User: The target is the ribosome-associated L7Ae-like protein from Bacillota.

Target sequence: MVERLKSAKKKTVGTKQTIKAVEKGEAKVVFIARDAEKHIVAPLEKLCSERSIEVVYIDSMKQLGEICGIEVGAASAAIL

Starting antibody Fv, numbered sequentially along each chain: VH: QITLKESGPTLVKPTQTLTLTCTVSGFSLTRYDVHWIRQPPGKALEWLGVIEGDGDKEYNAAFMSRLTITKDNSKNQVVLTMNNMDPVDTATYYCARTYYEDDYFDYWGQGTLVTVSS VL: DIQMTQSPSSLSASVGDRVTITCKASQDIYYMLAWYQQKPGKAPKLLIYDAISRYTGVPDRFSGSGYGTDFTFTISSLQPEDIATYFCQQDFSLPFTFGQGTKLEIK

Co-folded model of the target and the binder:
């Protein structure tokens, strides 16, 4: 699943954009960093559960950022 | 040190075109988004639009027919062009930046008051 | 567009008082709300982002709370330098919209 995110042409990086994509019904798979702040990612987790969106957990924000090809950490991301 | 500074005319006549330049320092226009926001005297701030690090643009639908935002990454300049100015467009105009997916404005220019009158 | 409604529109308080300002969004914006301080003739300064997170260098007497549509900004012990207008901003959807502001004065 990580390799799909890394190579994905259409993706979101960051929790705000990921929440918006799930709301629009555009997100196929959501990735969440285990060390992300709870108040930031908890709404996304709830939304994914309600919409039956697959969630993949990544160990850290640093790792998720690297997978997404950015120089900073990311709390969440999605394949569209 | 991160700075943004608005420059351009402070007085514009009705129907004329306003051109404002935001000159930035301490960050790259390829990595940060720059927004234009205005504040009419005594009123709420109004978001006008953004030019993103990759050059993509979004405009407030209320202004998009007369609004253009461009940039020159090598000159550290973002330019607002607003056609057909009217006295109701009198406001302080700010440029401000956001970092990567964030849509809160952590650095603002000092603003420039633009008065539109005959 | 998402309407942001602040209350009160103005407020007068004494040094040391607890000050509370509210902001209501016309629809669910999750935690996507920021608070700004603006002094006359100056650009806004960011105080709170993501509803509850204090921006770097902001004194801890400033705090935010809320989720969804109802948000609160608090100054726990008002200081003389806190005279300003305070306003909220939603960053959930374009166009980003701002509250009309709350003018805070010291008695």
């Amino acid at each position: 699943m990580v390799e799909r995110l890394k190579s994905a042409k259409k993706k979101t990086v960051g929790t705000k954009q990921t929440i918006k994509a799930v709301e629009k019904g555009e997100a196929k798979v959501v990735f969440i960093a285990r060390d992300a702040e709870k108040h930031i990612v908890a709404p996304l987790e709830k939304l994914c559960s309600e919409r039956s969106i697959e969630v993949v957990y990544i160990d850290s924000m640093k790792q998720l950022g690297e997978i997404c090809g950015i120089e900073v950490g990311a709390a969440s991301a999605a394949i569209l | 040190q991160i700075t943004l500074k608005e420059s351009g005319p402070t007085l514009v006549k009705p129907t004329q075109t306003l051109t404002l330049t935001c000159t930035v320092s301490g960050f790259s226009l390829t990595r940060y988004d720059v927004h234009w926001i205005r504040q009419p005297p005594g009123k709420a701030l109004e978001w006008l639009g953004v030019i993103e690090g990759d050059g993509d643009k979004e405009y407030n639908a209320a202004f998009m027919s007369r609004l253009t935002i461009t940039k020159d990454n090598s000159k550290n300049q973002v330019v607002l062009t607003m056609n057909n100015m009217d006295p109701v467009d009198t406001a302080t105009y700010y440029c401000a930046r956001t970092y990567y997916e964030d849509d809160y404005f952590d650095y603002w220019g000092q603003g420039t008051l633009v008065t539109v009158s005959s | 567009d998402i309407q942001m409604t602040q209350s009160p529109s103005s407020l007068s308080a004494s040094v040391g008082d607890r000050v509370t300002i509210t902001c209501k969004a016309s629809q669910d914006i999750y935690y996507m709300l920021a608070w700004y301080q603006q002094k006359p003739g100056k650009a806004p300064k960011l105080l709170i982002y993501d509803a509850i997170s204090r921006y770097t260098g902001v004194p801890d007497r400033f705090s935010g709370s809320g989720y969804g549509t109802d948000f609160t900004f608090t100054i726990s012990s008002l200081q003389p330098e806190d005279i300003a207008t305070y306003f909220c901003q939603q960053d959930f959807s374009l166009p980003f919209t701002f509250g009309q502001g709350t003018k805070l004065e010291i008695k």

Model: All structures and binding effects described here are computed by a model, not measured in a laboratory.

User: What does light F92Y do in CDR-L3?

Model: Predicted binding is improved. Tyrosine keeps phenylalanine's packing and backbone hydrogen bond with target K20 and adds a hydrogen bond to target E23. The new hydroxyl probably explains the gain, although neighboring contacts also shift. This substitution is carried forward.

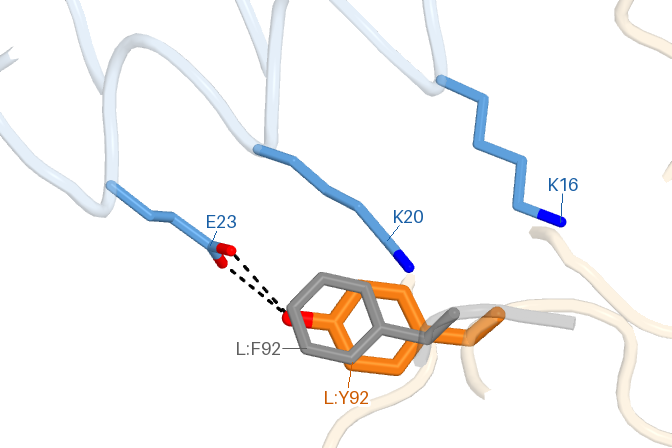
Light F92Y near target K16, K20 and E23, with the old side chain gray, the new one orange and target residues blue. Here and below, any dashes link polar atoms that lie close in one sampled model; the discussion ignores those that don't recur across predictions.

User: What about light Y31F in CDR-L1?

Model: Predicted binding is essentially unchanged. Both rings lie against target T15 and I40, and phenylalanine also reaches K16 and P43. These added contacts bring no clear benefit, so light Y31 stays.

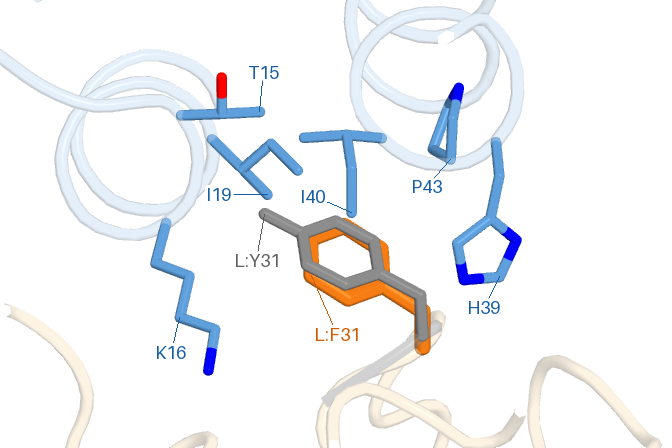
Light Y31F near target T15, K16, I40 and P43.

User: And light D50A in CDR-L2, with light Y92E and F96T in CDR-L3?

Model: This candidate is far less likely to bind, by the model, which cannot place it reliably. Previously, light D50 hydrogen-bonded to target H39, light Y92 to target K20 and E23, and light F96 grazed target K16. Glutamate might repel target E23, but the three effects cannot be separated.

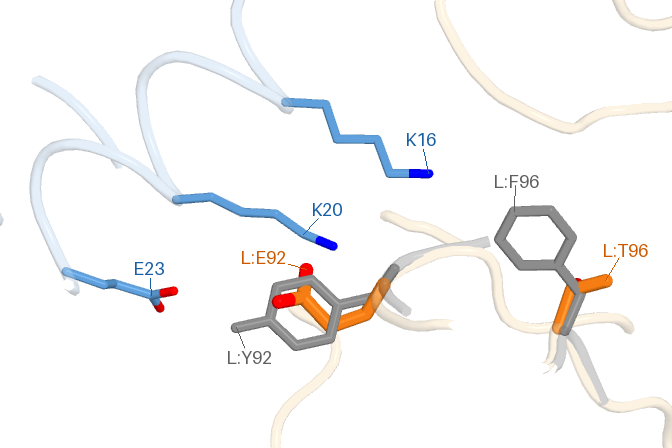
Light Y92E and F96T overlaid on the earlier pose, near target K16, K20 and E23.

User: Suppose heavy F99 and I101 enter CDR-H3, through Y99F and E101I, alongside light Y31F and F96W?

Model: Predicted affinity is higher, making this the best design so far. Heavy F99 rests against target V72, which tyrosine only brushed. Heavy I101 keeps a faint contact with target V13 and adds one with V72. Light F31 adds target K16, while light W96 makes no lasting contact. Light D50 and D91 replace heavy D103 as salt-bridge partners of target K16. Nonpolar side chains plausibly suit the target's valines, but no single substitution can take the credit.

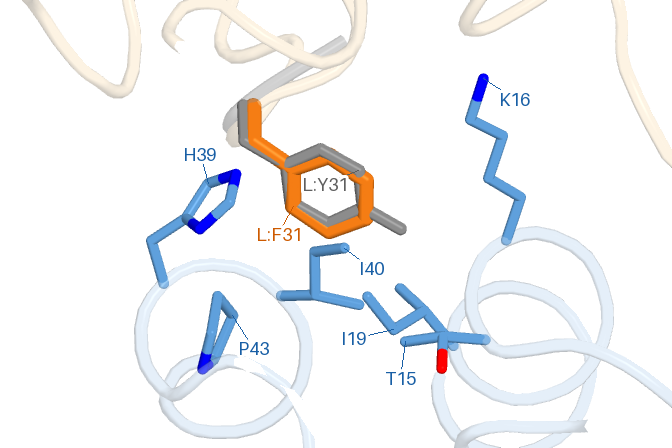
Light Y31F beside target T15, K16 and I40.

User: How do heavy Y104I and F105M in CDR-H3 fare with light Y55E in CDR-L2?

Model: They come out far ahead in the prediction, and all are kept. Heavy Y104 only skimmed target K16, and none of the new residues touches the target consistently. The contacts do not explain this gain.

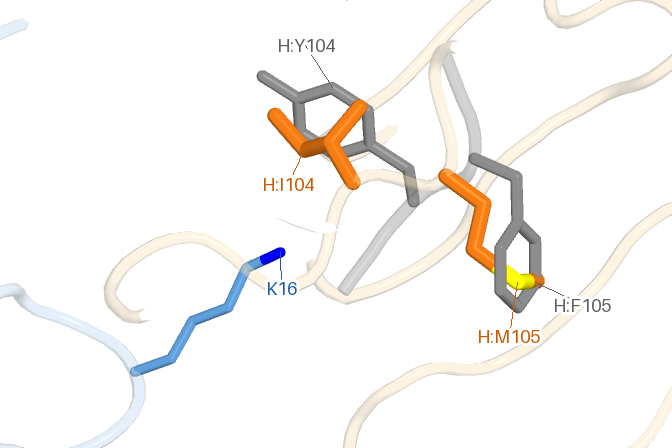
Heavy Y104I and F105M, shown with target K16.

User: What happens with light Y30R in CDR-L1 plus light D50Y?

Model: Predicted binding is sharply reduced, with no dependable bound arrangement. Light Y30 had covered target I19, P43 and L47 and hydrogen-bonded to E23, while light D50 paired with target K16. Giving up both the ring's packing and a salt bridge may be too costly.

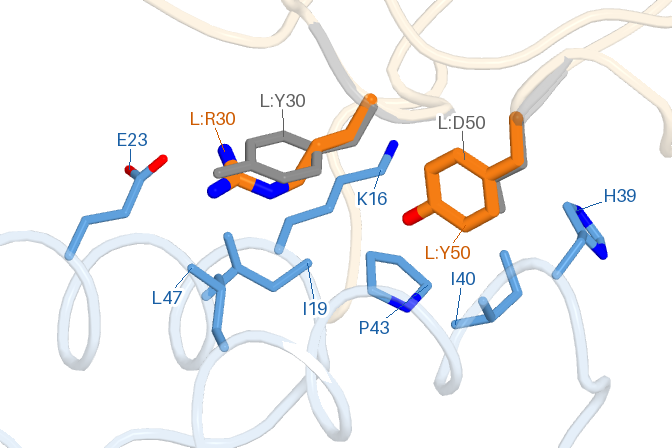
Light Y30R and D50Y overlaid on the earlier pose, near target K16, I19, E23 and H39.

User: And heavy I101L and D103W in CDR-H3, with light M32W in CDR-L1?

Model: Predicted affinity is much lower, and the complex is too uncertain to read. The two heavy positions had only glancing contacts, whereas light M32 sat against target K16 and I19. The bulky tryptophans may crowd the interface.

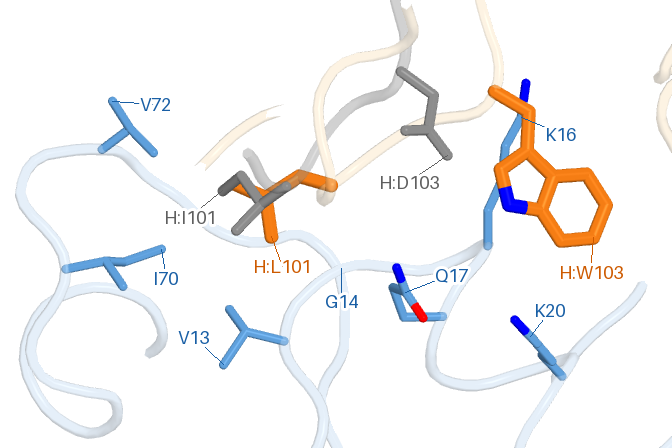
Heavy I101L and D103W near target V13, K16, K20 and V72.

User: What of heavy D102R in CDR-H3, with light Y30I, D91E and Y92I?

Model: The candidate falls far behind in the prediction, without a trustworthy placement. Heavy D102 had no stable contact, but light D91 paired with target K16, and both tyrosines hydrogen-bonded to target E23. Isoleucine side chains cannot make those bonds, which may contribute.

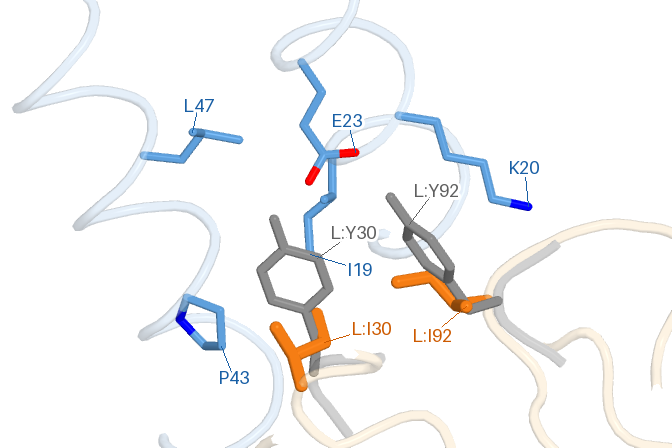
Light Y30I and Y92I near target I19, K20 and E23.

User: How about heavy F99Y and I104E with light M32I?

Model: Together they are predicted to impair binding severely. Heavy Y99 still meets target V72, and heavy 104 still lacks a regular partner. Light I32 keeps target K16 but loses I19, and light Y30 loses target P43 and L47. Looser light-chain packing is a possible cause.

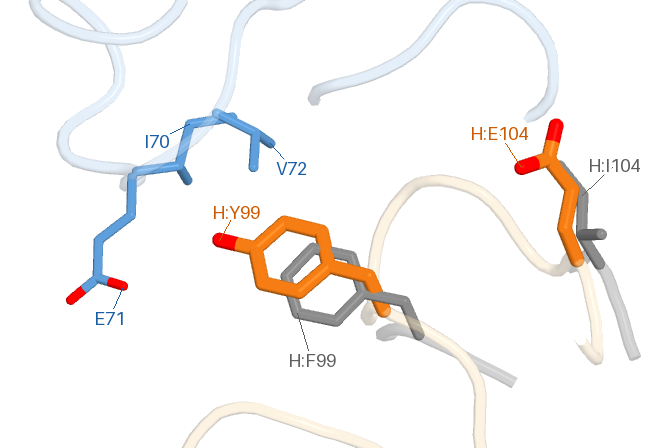
Heavy F99Y and I104E, shown with target I70, E71 and V72.

User: What if heavy I101Y accompanies light Y30I, D50Y and S53Y?

Model: Binding is much less likely, by the model, and no convincing complex emerges. Heavy I101 and light S53, in CDR-L2, had only marginal contacts. Losing light Y30's hydrogen bond to target E23 and light D50's salt bridge to target K16 could matter, as could the added bulk.

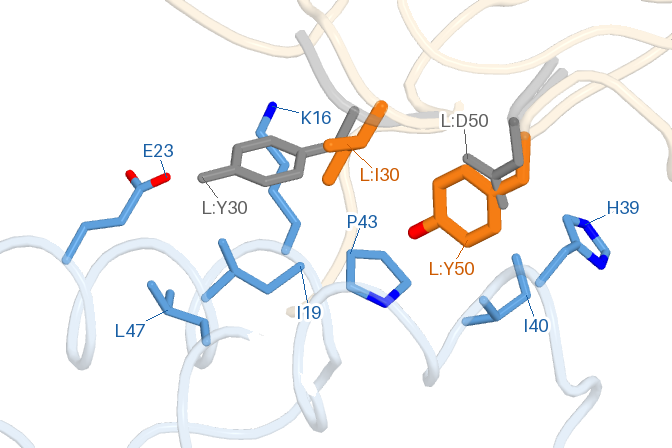
Light Y30I and D50Y near target K16, E23, H39 and I40.

User: What does light Y92V do alone?

Model: Predicted affinity is far lower. The backbone hydrogen bond to target K20 survives, but the packing and hydrogen bond with E23 disappear. A new salt bridge from heavy D103 to target K20 does not compensate, suggesting that tyrosine's reach and hydroxyl matter here.

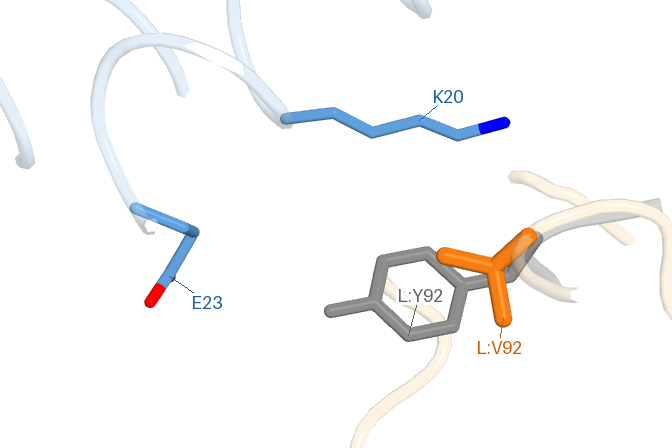
Light Y92V near target K20 and E23.

User: And heavy G53R in CDR-H2, with light F31Y, E55R and Y92F?

Model: Predicted binding is reduced. Light F92 touches target E23 without hydrogen-bonding to it, and light Y31 loses target P43. Heavy 53 and light 55 have no persistent contacts before or after. The missing hydroxyl at light 92 fits the earlier results, though it is not isolated here.

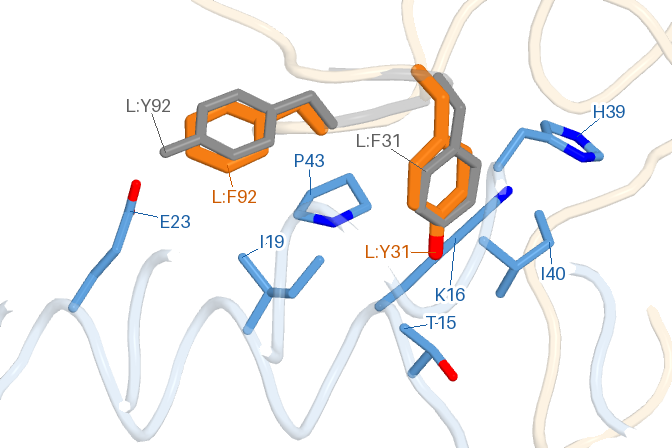
Light F31Y and Y92F near target I19, E23, I40 and P43.

User: What about heavy Y100F and I104L in CDR-H3?

Model: The pair is predicted to improve binding and gives the best design so far. Heavy F100 settles against target I70, which tyrosine only grazed, and heavy L104 now brushes target K16. Heavy I101 also gains packing against target G14 and A74, so the whole loop may fit this nonpolar patch better.

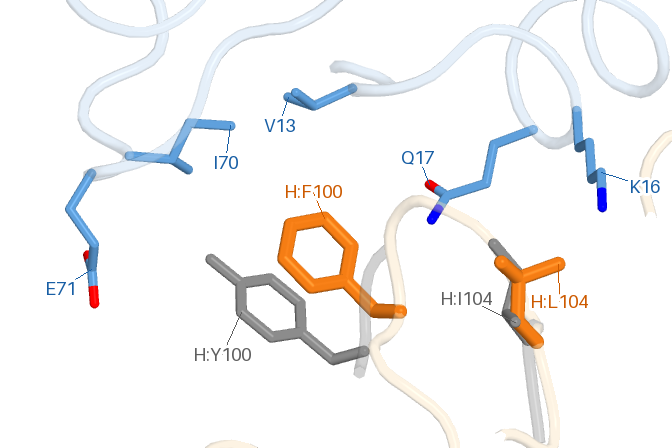
Heavy Y100F and I104L near target V13, K16 and I70.

User: How does light D91R in CDR-L3 fare?

Model: It comes out behind in the prediction. Aspartate formed a salt bridge with target K16. Arginine makes a backbone hydrogen bond but puts a positive charge beside that lysine. Repulsion is a likely cause, even though heavy D103 now pairs with target K16.

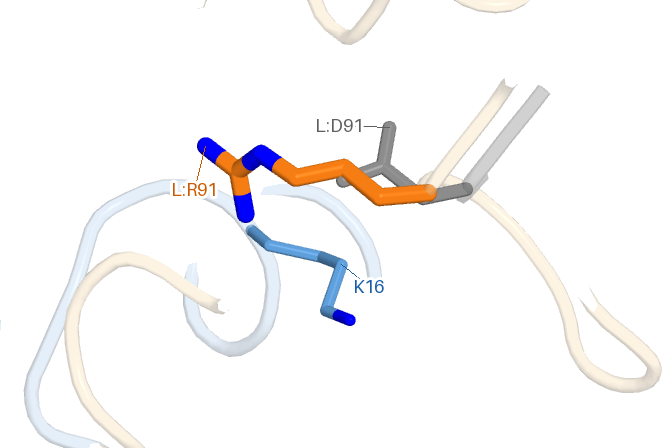
Light D91R beside target K16.

User: And light Y30L?

Model: Predicted affinity is lower. Leucine retains target I19 but loses E23, P43 and L47. A smaller nonpolar side chain apparently cannot replace tyrosine's broad ring and hydrogen bond.

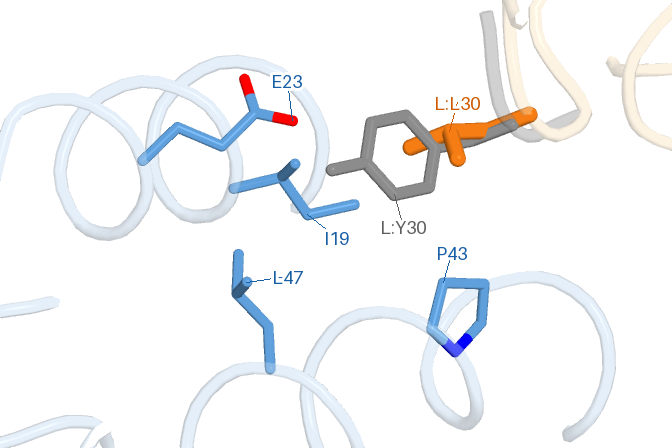
Light Y30L near target I19, E23, P43 and L47.

User: What does light M32F do?

Model: It is predicted to impair binding greatly. Phenylalanine touches target K16 and I19 as methionine did, but light F31 loses both, and light D50 loses its backbone hydrogen bond to target H39. The rigid ring may displace neighbors that flexible methionine accommodates.

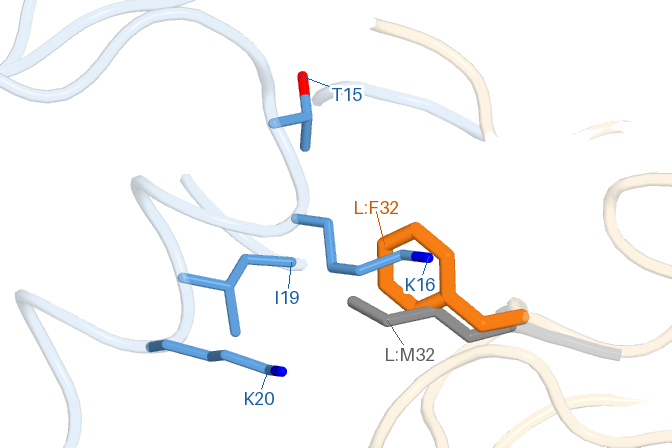
Light M32F near target T15, K16, I19 and K20.

User: What about heavy I101E?

Model: Predicted binding is greatly reduced. Isoleucine nestled among target V13, G14, V72 and A74, whereas glutamate keeps only V13. A charged group is probably costly to bury on this nonpolar surface.

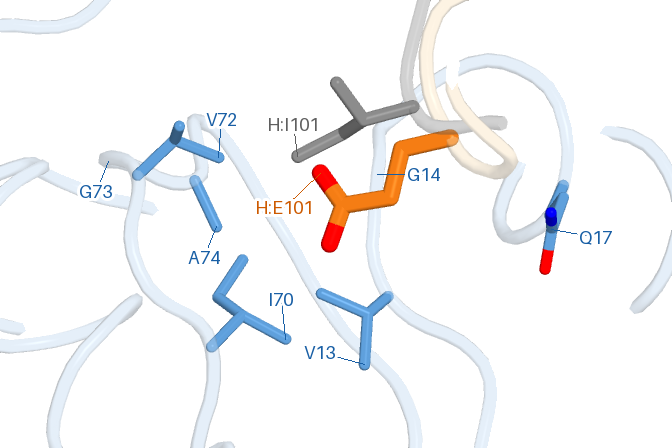
Heavy I101E near target V13, G14, V72 and A74.

User: And heavy V34I in CDR-H1, with heavy G53R and F99Y and light F31Y?

Model: This candidate is less likely to bind, by the model. Heavy 34 and 53 still make no sustained contact, and heavy Y99 keeps target V72. Light Y31 trades target T15 and I19 for H39, and heavy I101 loses target A74. These shifts may contribute, but no one substitution can be blamed.

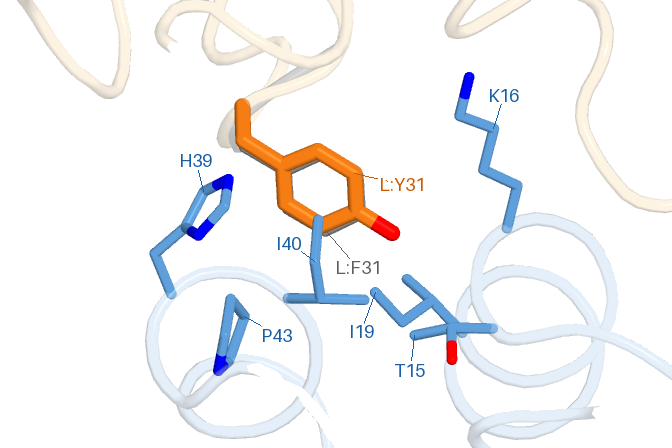
Light F31Y near target T15, I19, H39 and I40.

User: Which design is best overall?

Model: The candidate that adds heavy Y100F and I104L, whose predicted binding is far better than the starting design's. In all, it carries heavy Y99F, Y100F, E101I, Y104L and F105M, and light Y31F, Y55E, F92Y and F96W.

Its sequence: VH: QITLKESGPTLVKPTQTLTLTCTVSGFSLTRYDVHWIRQPPGKALEWLGVIEGDGDKEYNAAFMSRLTITKDNSKNQVVLTMNNMDPVDTATYYCARTFFIDDLMDYWGQGTLVTVSS VL: DIQMTQSPSSLSASVGDRVTITCKASQDIYFMLAWYQQKPGKAPKLLIYDAISRETGVPDRFSGSGYGTDFTFTISSLQPEDIATYFCQQDYSLPWTFGQGTKLEIK

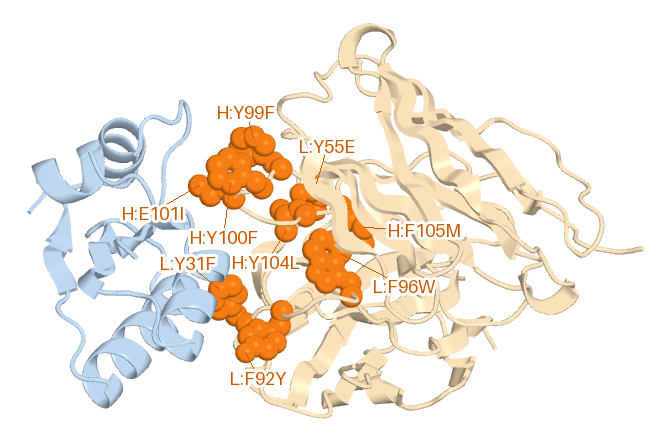
The final complex, with the target pale blue, the binder pale orange and side chains that differ from the start as orange spheres.

User: What does this target want from a binder?

Model: The predictions favor tyrosines at light 30 and 92, which pack against the target and hydrogen-bond to its E23. Around target K16 they favor acidic partners at light 50 and 91, flexible methionine at light 32 and an aromatic ring at light 31. The patch formed by target V13, G14, I70, V72 and A74 appears to suit nonpolar residues at heavy 99 to 101, with the clearest evidence for heavy I101. Heavy 104, heavy 105 and light 55 also matter as a group, despite little direct contact.

The predictions argue against smaller aliphatic residues at light 30 or 92, positive charge at light 91, a bulky ring at light 32 and negative charge at heavy 101.